The binder covered a patch at the N-terminal end of bis(5'-adenosyl)-triphosphatase, where a loop runs into a short strand, with a few side chains from later in the chain lying nearby. All structures and binding outcomes here came from computation, not measurement.

Target sequence: MSFRFGQHLIKPSVVFLKTELSFALVNRKPVVPGHVLVCPLRPVERFRDLRPDEVADLFQVTQRVGTVVEKHFHGTSLTFSMQDGPEAGQTVKHVHVHVLPRKAGDFHRNDSIYEKLQKHDKEEEDSPVSWRSEEEMAEEAAALRVYFQ

Starting binder: DARERRRLRRLLRRLERLQRRLVKAFTRALDKGDFESEEDEERFFDKAAAILNRVNRAINRVERALR

Modelled complex:
């Protein structure tokens, strides 16, 4: 079984939750510890093109994932962000919700995290040296799966 | 130059068609799962991902040239 995120192939080893319509995966370059993604299974580019059942499932999964990563990574707040369309900073043409557990003092200004998210979708420009290994990603995904058993 | 921009647009369409065909074919092969081992499946995945990365980079280069 394989997963698709836009034009990228995603190994099941980095996916920690799958429903009939959505999946959740760990990040190669998390902006904060616990920064994960929730996506519809269908590679739909724009939020407006999701079916109502896909929207409902996406946000139910997002809520479940948020609760888990906040707990697991010892956060006290959550940031949820969706960049829909090129002017909003979408570079992977597949609806996805960023889920970020937050802590007091993690950024001097809360707006700084949105700037980092805009750069996050440009990950193809960065050196691979700064990326997490597949093994590190798989270990994080395995740890998160425990919460959904 | 209008002529050059038309050439680049044609190239972009060809690359995008190739990308779509490759993603479809690789996804079908991985979903079918006719691999002798998990190691063989992983090697296939890695090769498929590398091919797609090259096509994606080519698309990005043409898109930048069209700006």
């Amino acid at each position: 079984m394989s997963f698709r995120f836009g034009q990228h192939l995603i190994k099941p080893s980095v996916v920690f939750l799958k429903t009939e319509l959505s999946f959740a995966l760990v990040n190669r370059k998390p902006v904060v510890p616990g920064h994960v993604l929730v996506c519809p299974l269908r590679p739909v580019e724009r939020f407006r093109d999701l079916r109502p059942d896909e929207v409902a499932d996406l946000f139910q999964v997002t809520q479940r994932v948020g609760t888990v990563v906040e707990k697991h990574f010892h956060g006290t707040s959550l940031t949820f962000s969706m960049q829909d369309g090129p002017e909003a900073g979408q570079t992977v043409k597949h609806v996805h919700v960023h889920v970020l557990p937050r802590k007091a003092g993690d950024f001097h200004r809360n707006d700084s995290i949105y700037e980092k998210l805009q750069k996050h979708d440009k990950e193809e420009e960065d050196s691979p040296v700064s990326w997490r290994s597949e093994e590190e990603m798989a270990e994080e995904a395995a740890a998160l799966r425990v919460y959904f058993q | 130059d209008a002529r050059e921009r038309r050439r680049l647009r044609r190239l972009l369409r060809r690359l995008e068609r190739l990308q779509r065909r490759l993603v479809k074919a690789f996804t079908r092969a991985l979903d079918k799962g006719d691999f002798e081992s998990e190691e063989d499946e992983e090697r296939f995945f890695d090769k498929a991902a590398a091919i797609l990365n090259r096509v994606n980079r080519a698309i990005n280069r043409v898109e930048r040239a069209l700006r």

The binder was a 67-residue minibinder. From its first helix, Q19 and V23 lay against target Q7, F26 against target L9, and L30 and D31 against target S2. From its second, F45 and L52 also touched L9, while E42 and D46 paired with target K11.

For the L52R variant, predicted binding weakened. Binder L52 had packed against target L9, and with arginine there the complex could not be modelled reliably. A long, charged side chain was probably a poor partner for an exposed leucine.

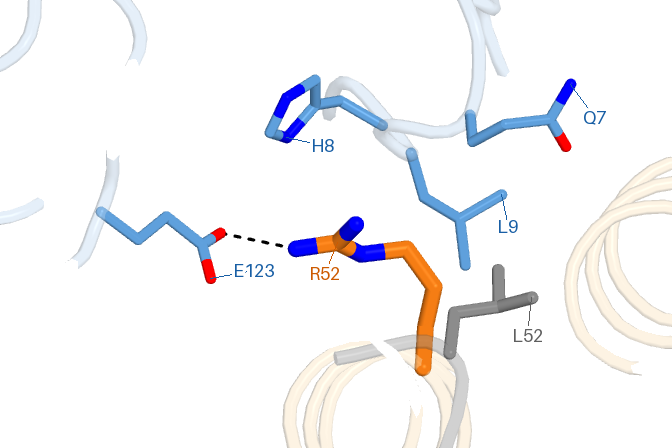
L52R beside target Q7, H8 and L9, with the old side chain in gray, the new one in orange and target residues in blue. Dashes in these pictures mark polar contacts in a single prediction; the discussion ignores those that don't recur across predictions.

With E42L+F45H, the computed call was no difference. Leucine gave up E42's salt bridge to target K11, but also removed a negative charge near target E134, so those effects may have offset each other. Histidine kept F45's contacts with target L9 and K11, though not I10. The start remained the running best.

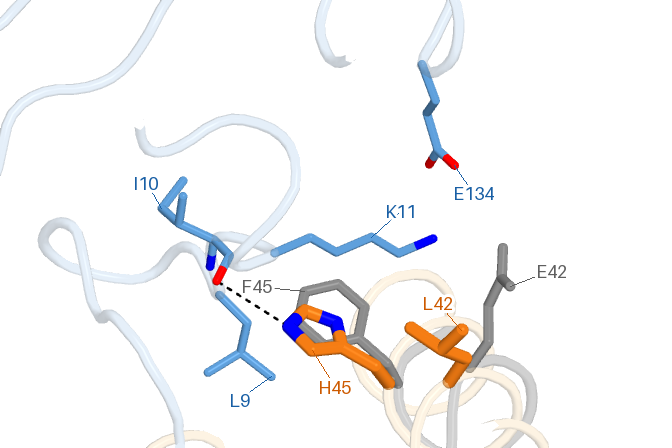
E42L+F45H with target L9, I10, K11 and E134.

In the modelling, Q19Y+L52N appeared to compromise binding severely. Q19 had rested on target Q7 and L52 on target L9, and no dependable pose survived their replacement. Making position 52 polar was a plausible cause, but the bulky tyrosine could have contributed too.

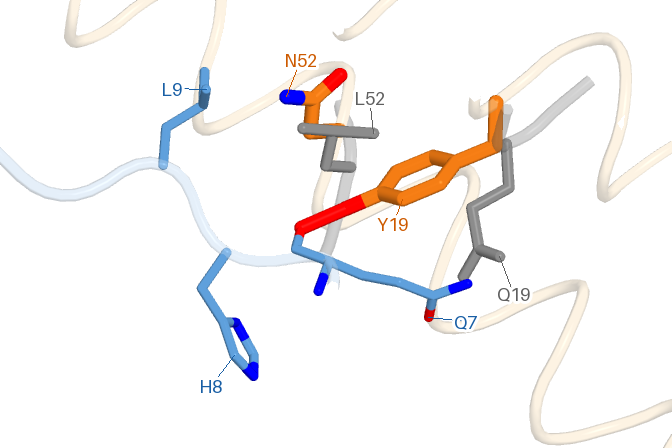
Q19Y+L52N near target Q7, H8 and L9.

The F45Y+N56Q variant was predicted to engage the target more strongly than the running best did. The ring at 45 shifted from target L9, I10 and K11 to K11 and P12. N56 had only grazed target Q7 and H8, and glutamine found no lasting contact. Tyrosine's hydroxyl may have suited the more polar surroundings of K11, though neither substitution was tested alone. Both were carried forward.

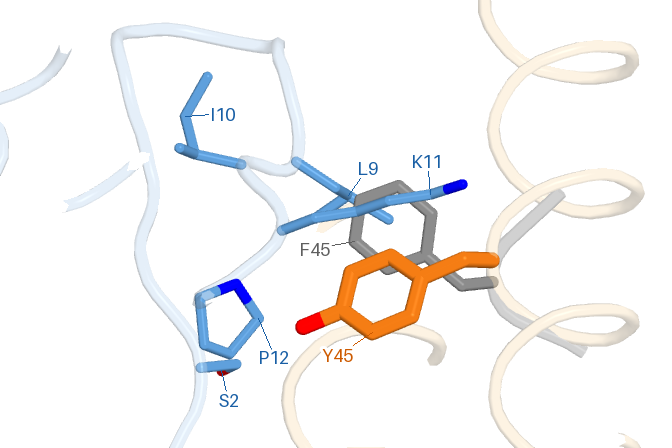
F45Y with target L9, I10, K11 and P12.

For D46M+L52I, the predicted call was much worse, and the binder's placement became uncertain. Methionine could not replace D46's salt bridge to target K11. Isoleucine kept position 52 hydrophobic, but branches closer to the backbone and might have fitted target L9 differently. Either change could have been responsible.

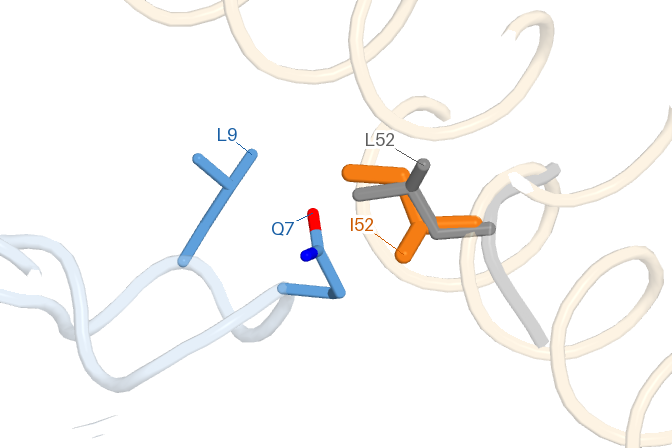
L52I next to target Q7 and L9.

With Y45L, the computed strength of binding shrank. Leucine touched target L9 and K11, where tyrosine had touched K11 and P12. Elsewhere, binder D31 lost its hydrogen bonds to target S2, while binder E41 gained one to the backbone of target M1. This suggested that a flat ring at 45 helped seat the binder.

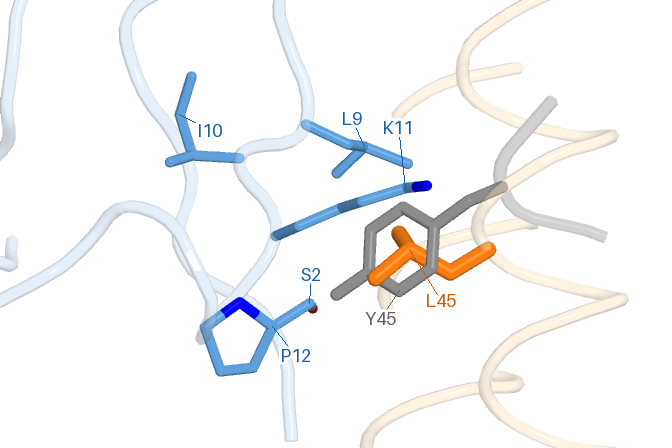
Y45L with target S2, L9, K11 and P12.

Q19D+E42I appeared to damage predicted binding badly, leaving no trustworthy pose. It replaced the glutamine on target Q7 with a shorter, charged residue and removed E42's packing and salt bridge with target K11. Since an earlier variant had tolerated losing that bridge, I would suspect aspartate at 19 or isoleucine's particular shape.

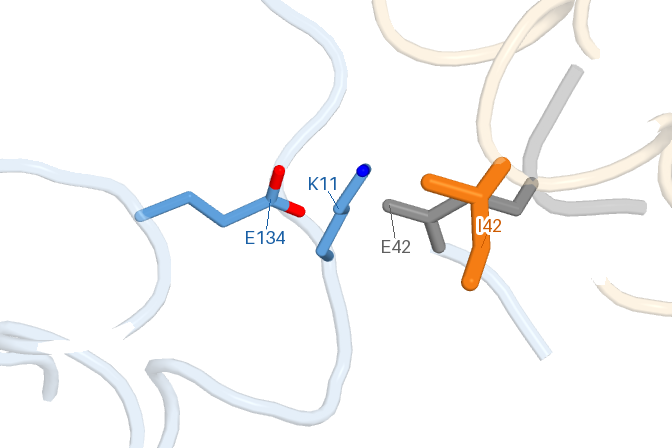
E42I near target K11 and E134.

The L30F variant engaged the target far less strongly in the prediction than the running best did. Binder L30 had sat against target S2, and with phenylalanine the model found no convincing arrangement. The rigid ring may have been too large for a spot so close to the target's backbone.

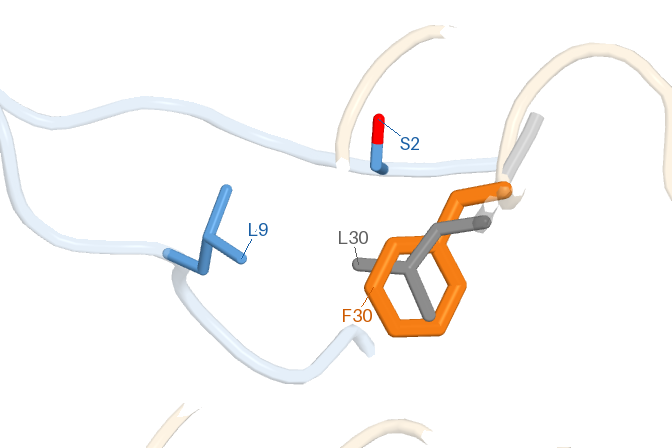
L30F beside target S2 and L9.

For D31Y, the computed verdict was much worse. Binder D31 had hydrogen-bonded to both the side chain and backbone of target S2, and the complex was poorly defined without it. A compact carboxylate can accept hydrogen bonds from neighboring donors, an arrangement tyrosine was unlikely to reproduce.

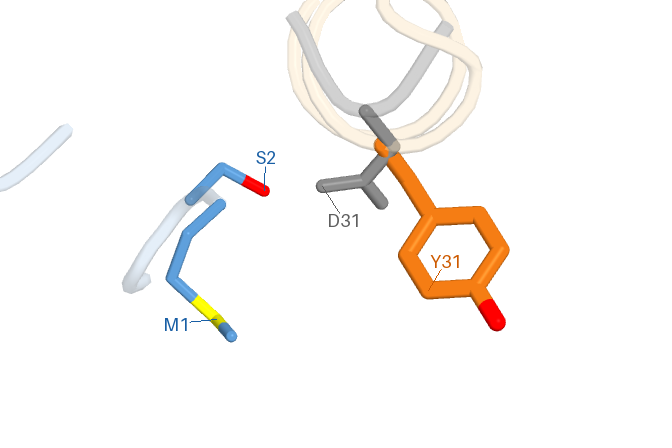
D31Y with target M1 and S2.

For the L30R+L52G variant, expected binding fell sharply, again without a reliable pose. Arginine put length and charge where leucine had met target S2, and glycine removed the side chain that had met target L9. Glycine also tends to destabilize helices, so there were several possible causes.

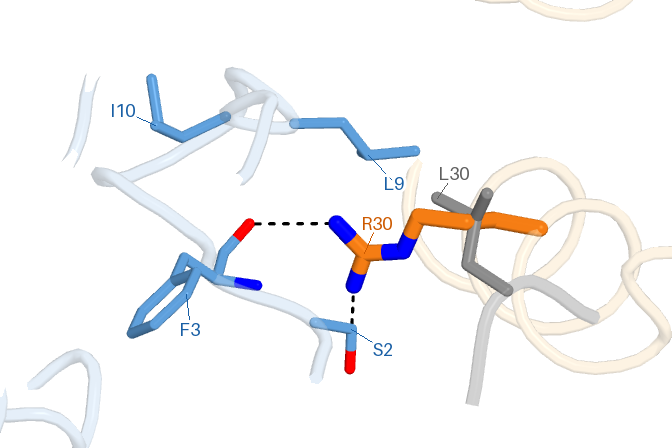
L30R near target S2, F3, L9 and I10.

According to the model, V23A+Y45F appeared to weaken binding. Alanine kept V23's contact with target Q7 but lost R4, and phenylalanine moved from target K11 and P12 back to L9, I10 and K11. Binder F26 lost L9, while binder L30 reached it and T27 reached R4. The result was consistent with a preference for tyrosine at 45, without isolating it.

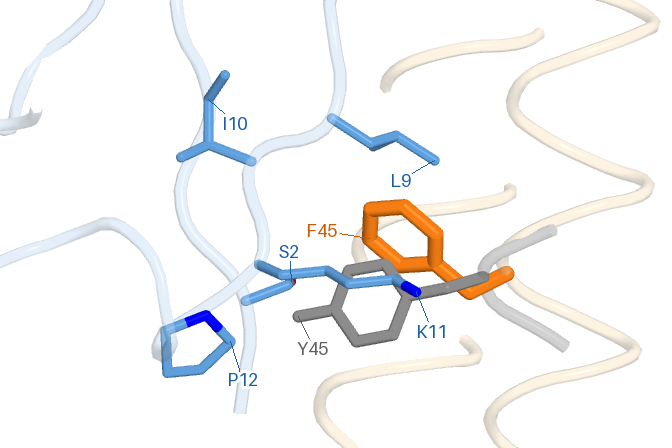
Y45F with target L9, I10, K11 and P12.

The A49N variant bound more strongly than the running best, by prediction. Alanine in the second helix had made no persistent contact, whereas asparagine packed against target L9 and hydrogen-bonded to its backbone. Binder L30 also gained L9, and Y45 lost target P12. An exposed strand offers backbone groups that a short amide can satisfy, which likely explained the gain. A49N was kept.

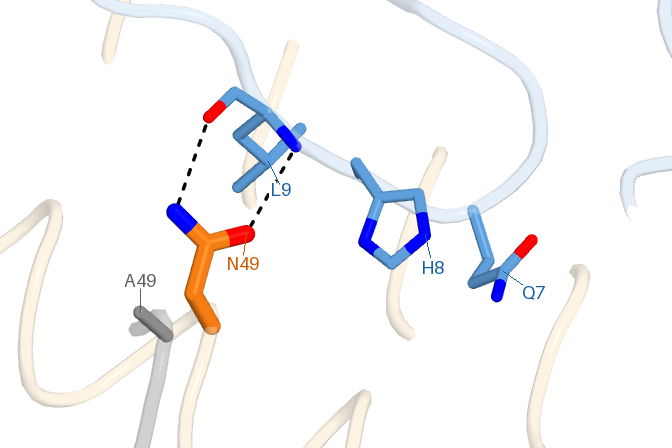
A49N alongside target Q7, H8 and L9.

For E42D+N49Q, the modelled call was about even. By this point binder E42 merely sat near the like-charged target E134, and aspartate restored the salt bridge to target K11. Glutamine at 49 hydrogen-bonded to the backbones of target Q7 and L9, but lost asparagine's packing on L9. The pair was not adopted.

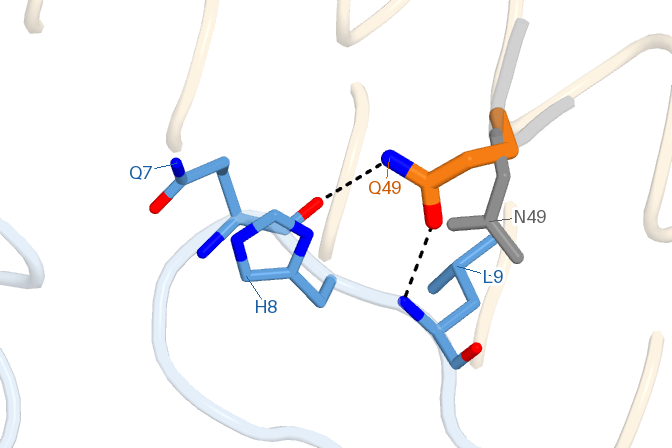
N49Q alongside target Q7, H8 and L9.

With E42D alone, the predicted strength of binding grew. The shorter acid again paired with target K11 and no longer lay close to target E134, apparently trading repulsion for attraction. The comparison also implied that N49Q had cancelled this benefit in the previous variant. E42D joined the running best.

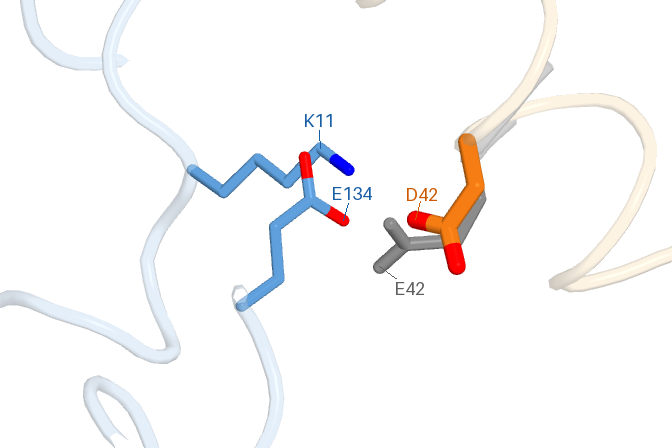
E42D with target K11 and E134.

In the calculations, Y45N+Q56R appeared to reduce binding. Y45 now spanned target L9, I10 and K11, and asparagine retained only K11. Position 56 left target Q7 as arginine packed on target H8 and E125 and formed a salt bridge with the latter. Binder Q19 and L30 gained contacts, but binder E63 lost its salt bridge to target K93. The new pairing probably could not make up for these losses, particularly the ring.

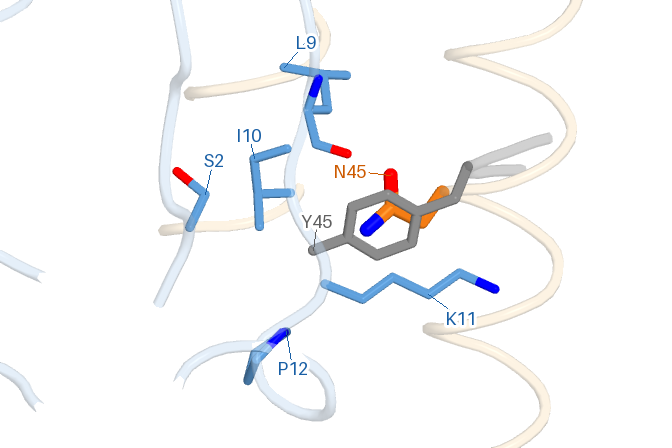
Y45N with target L9, I10, K11 and P12.

The K47A variant was expected to engage the target about as strongly as the running best did. Neither lysine nor alanine at this second-helix position made a stable contact, so the side chain seemed to matter little to the interface. K47 stayed.

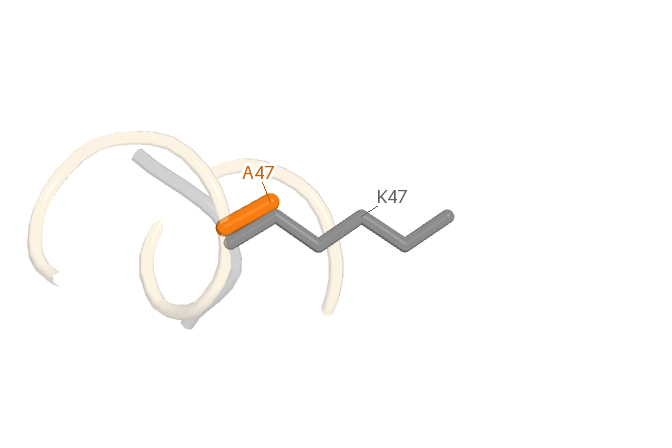
K47A, with no target residue close enough to be drawn.

For A48G+N49L, the prediction was far worse. Glycine lost alanine's faint touch on target L9. Leucine packed on target L9 and K11 but could not make N49's backbone hydrogen bond. Binder Q19 and V23 gained target Q7 as Q56 lost it, D42 came near target E134, and E63 parted from target K93. Extra hydrophobic contact seemed a poor exchange for the hydrogen bond, although glycine may also have loosened the helix.

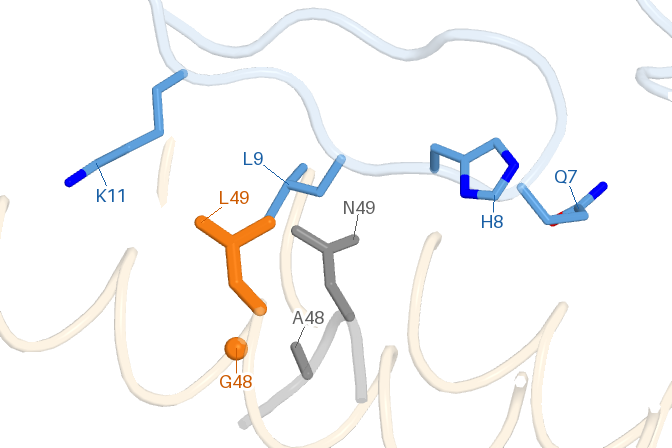
A48G+N49L near target Q7, H8, L9 and K11.

For the F26W+N49D variant, computed binding dropped steeply. Tryptophan only brushed target L9, which F26 had packed against. Aspartate lost N49's hydrogen bond and packing there, and just skimmed target H8 and R28. Unlike asparagine, its side chain cannot donate a hydrogen bond, which may have mattered as much as the larger ring at 26.

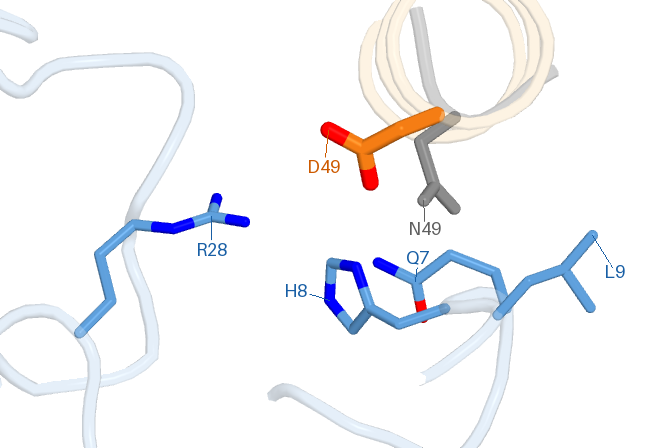
N49D with target Q7, H8, L9 and R28.

R20E+V23A appeared to boost modelled binding. Binder R20 had had no regular partner, but glutamate formed a salt bridge with target R4. Alanine still packed on R4 as valine had, and binder E16 gained a salt bridge to target K93. Reversing the charge beside these basic residues was the likelier explanation, though alanine may have helped make room. Both substitutions were kept.

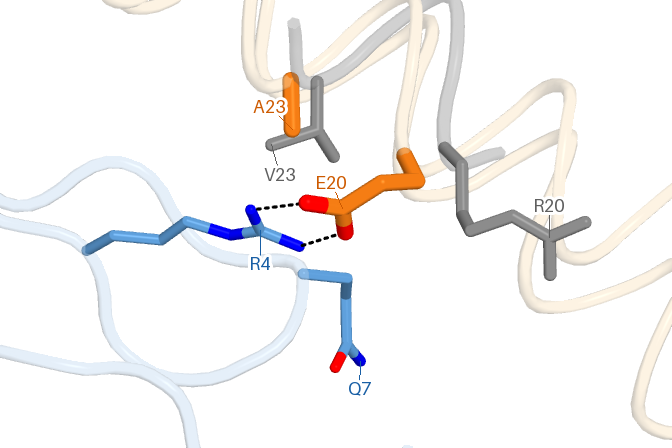
R20E+V23A with target R4 and Q7.

That made the best design overall, carrying R20E+V23A+E42D+F45Y+A49N+N56Q. It had a confidently modelled interface and was predicted to bind far better than the start.

Final binder: DARERRRLRRLLRRLERLQERLAKAFTRALDKGDFESEEDEDRFYDKANAILNRVQRAINRVERALR

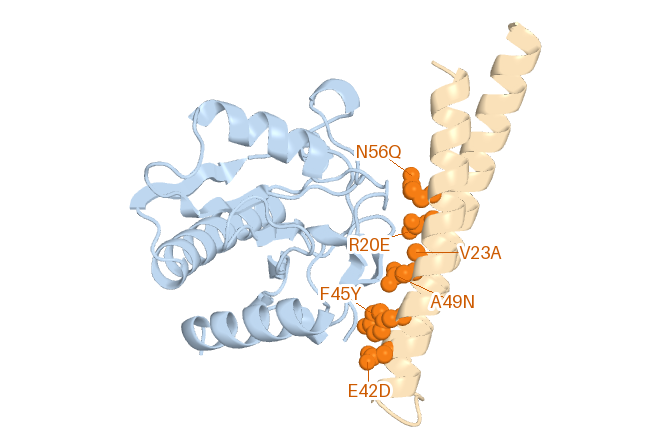
The whole final complex, with the target in pale blue, the binder in pale orange and side chains that differ from the start as orange spheres.

Taken together, the predictions favored surrounding target L9 with binder F26, L30, Y45 and L52, with asparagine at 49 bonding to its backbone. Position 45 did best as a ring, with tyrosine in the top designs. Target S2 was best served by leucine at 30 and aspartate at 31, and target Q7 was covered by L52 and Q56. Around that center, the models favored acids facing the target's basic residues: E20 for R4, with a small A23 alongside, D42 for K11, and E16 and E63 for K93.

They disfavored bulkier residues at 30 and 31, charge at 52, and a non-aromatic residue at 45. Every variant that altered Q19, F26, D46 or L52, or put leucine or aspartate at 49, was also predicted to bind worse, though most carried a second substitution. Acids aimed at target K11 seemed best kept clear of its acidic neighbor E134.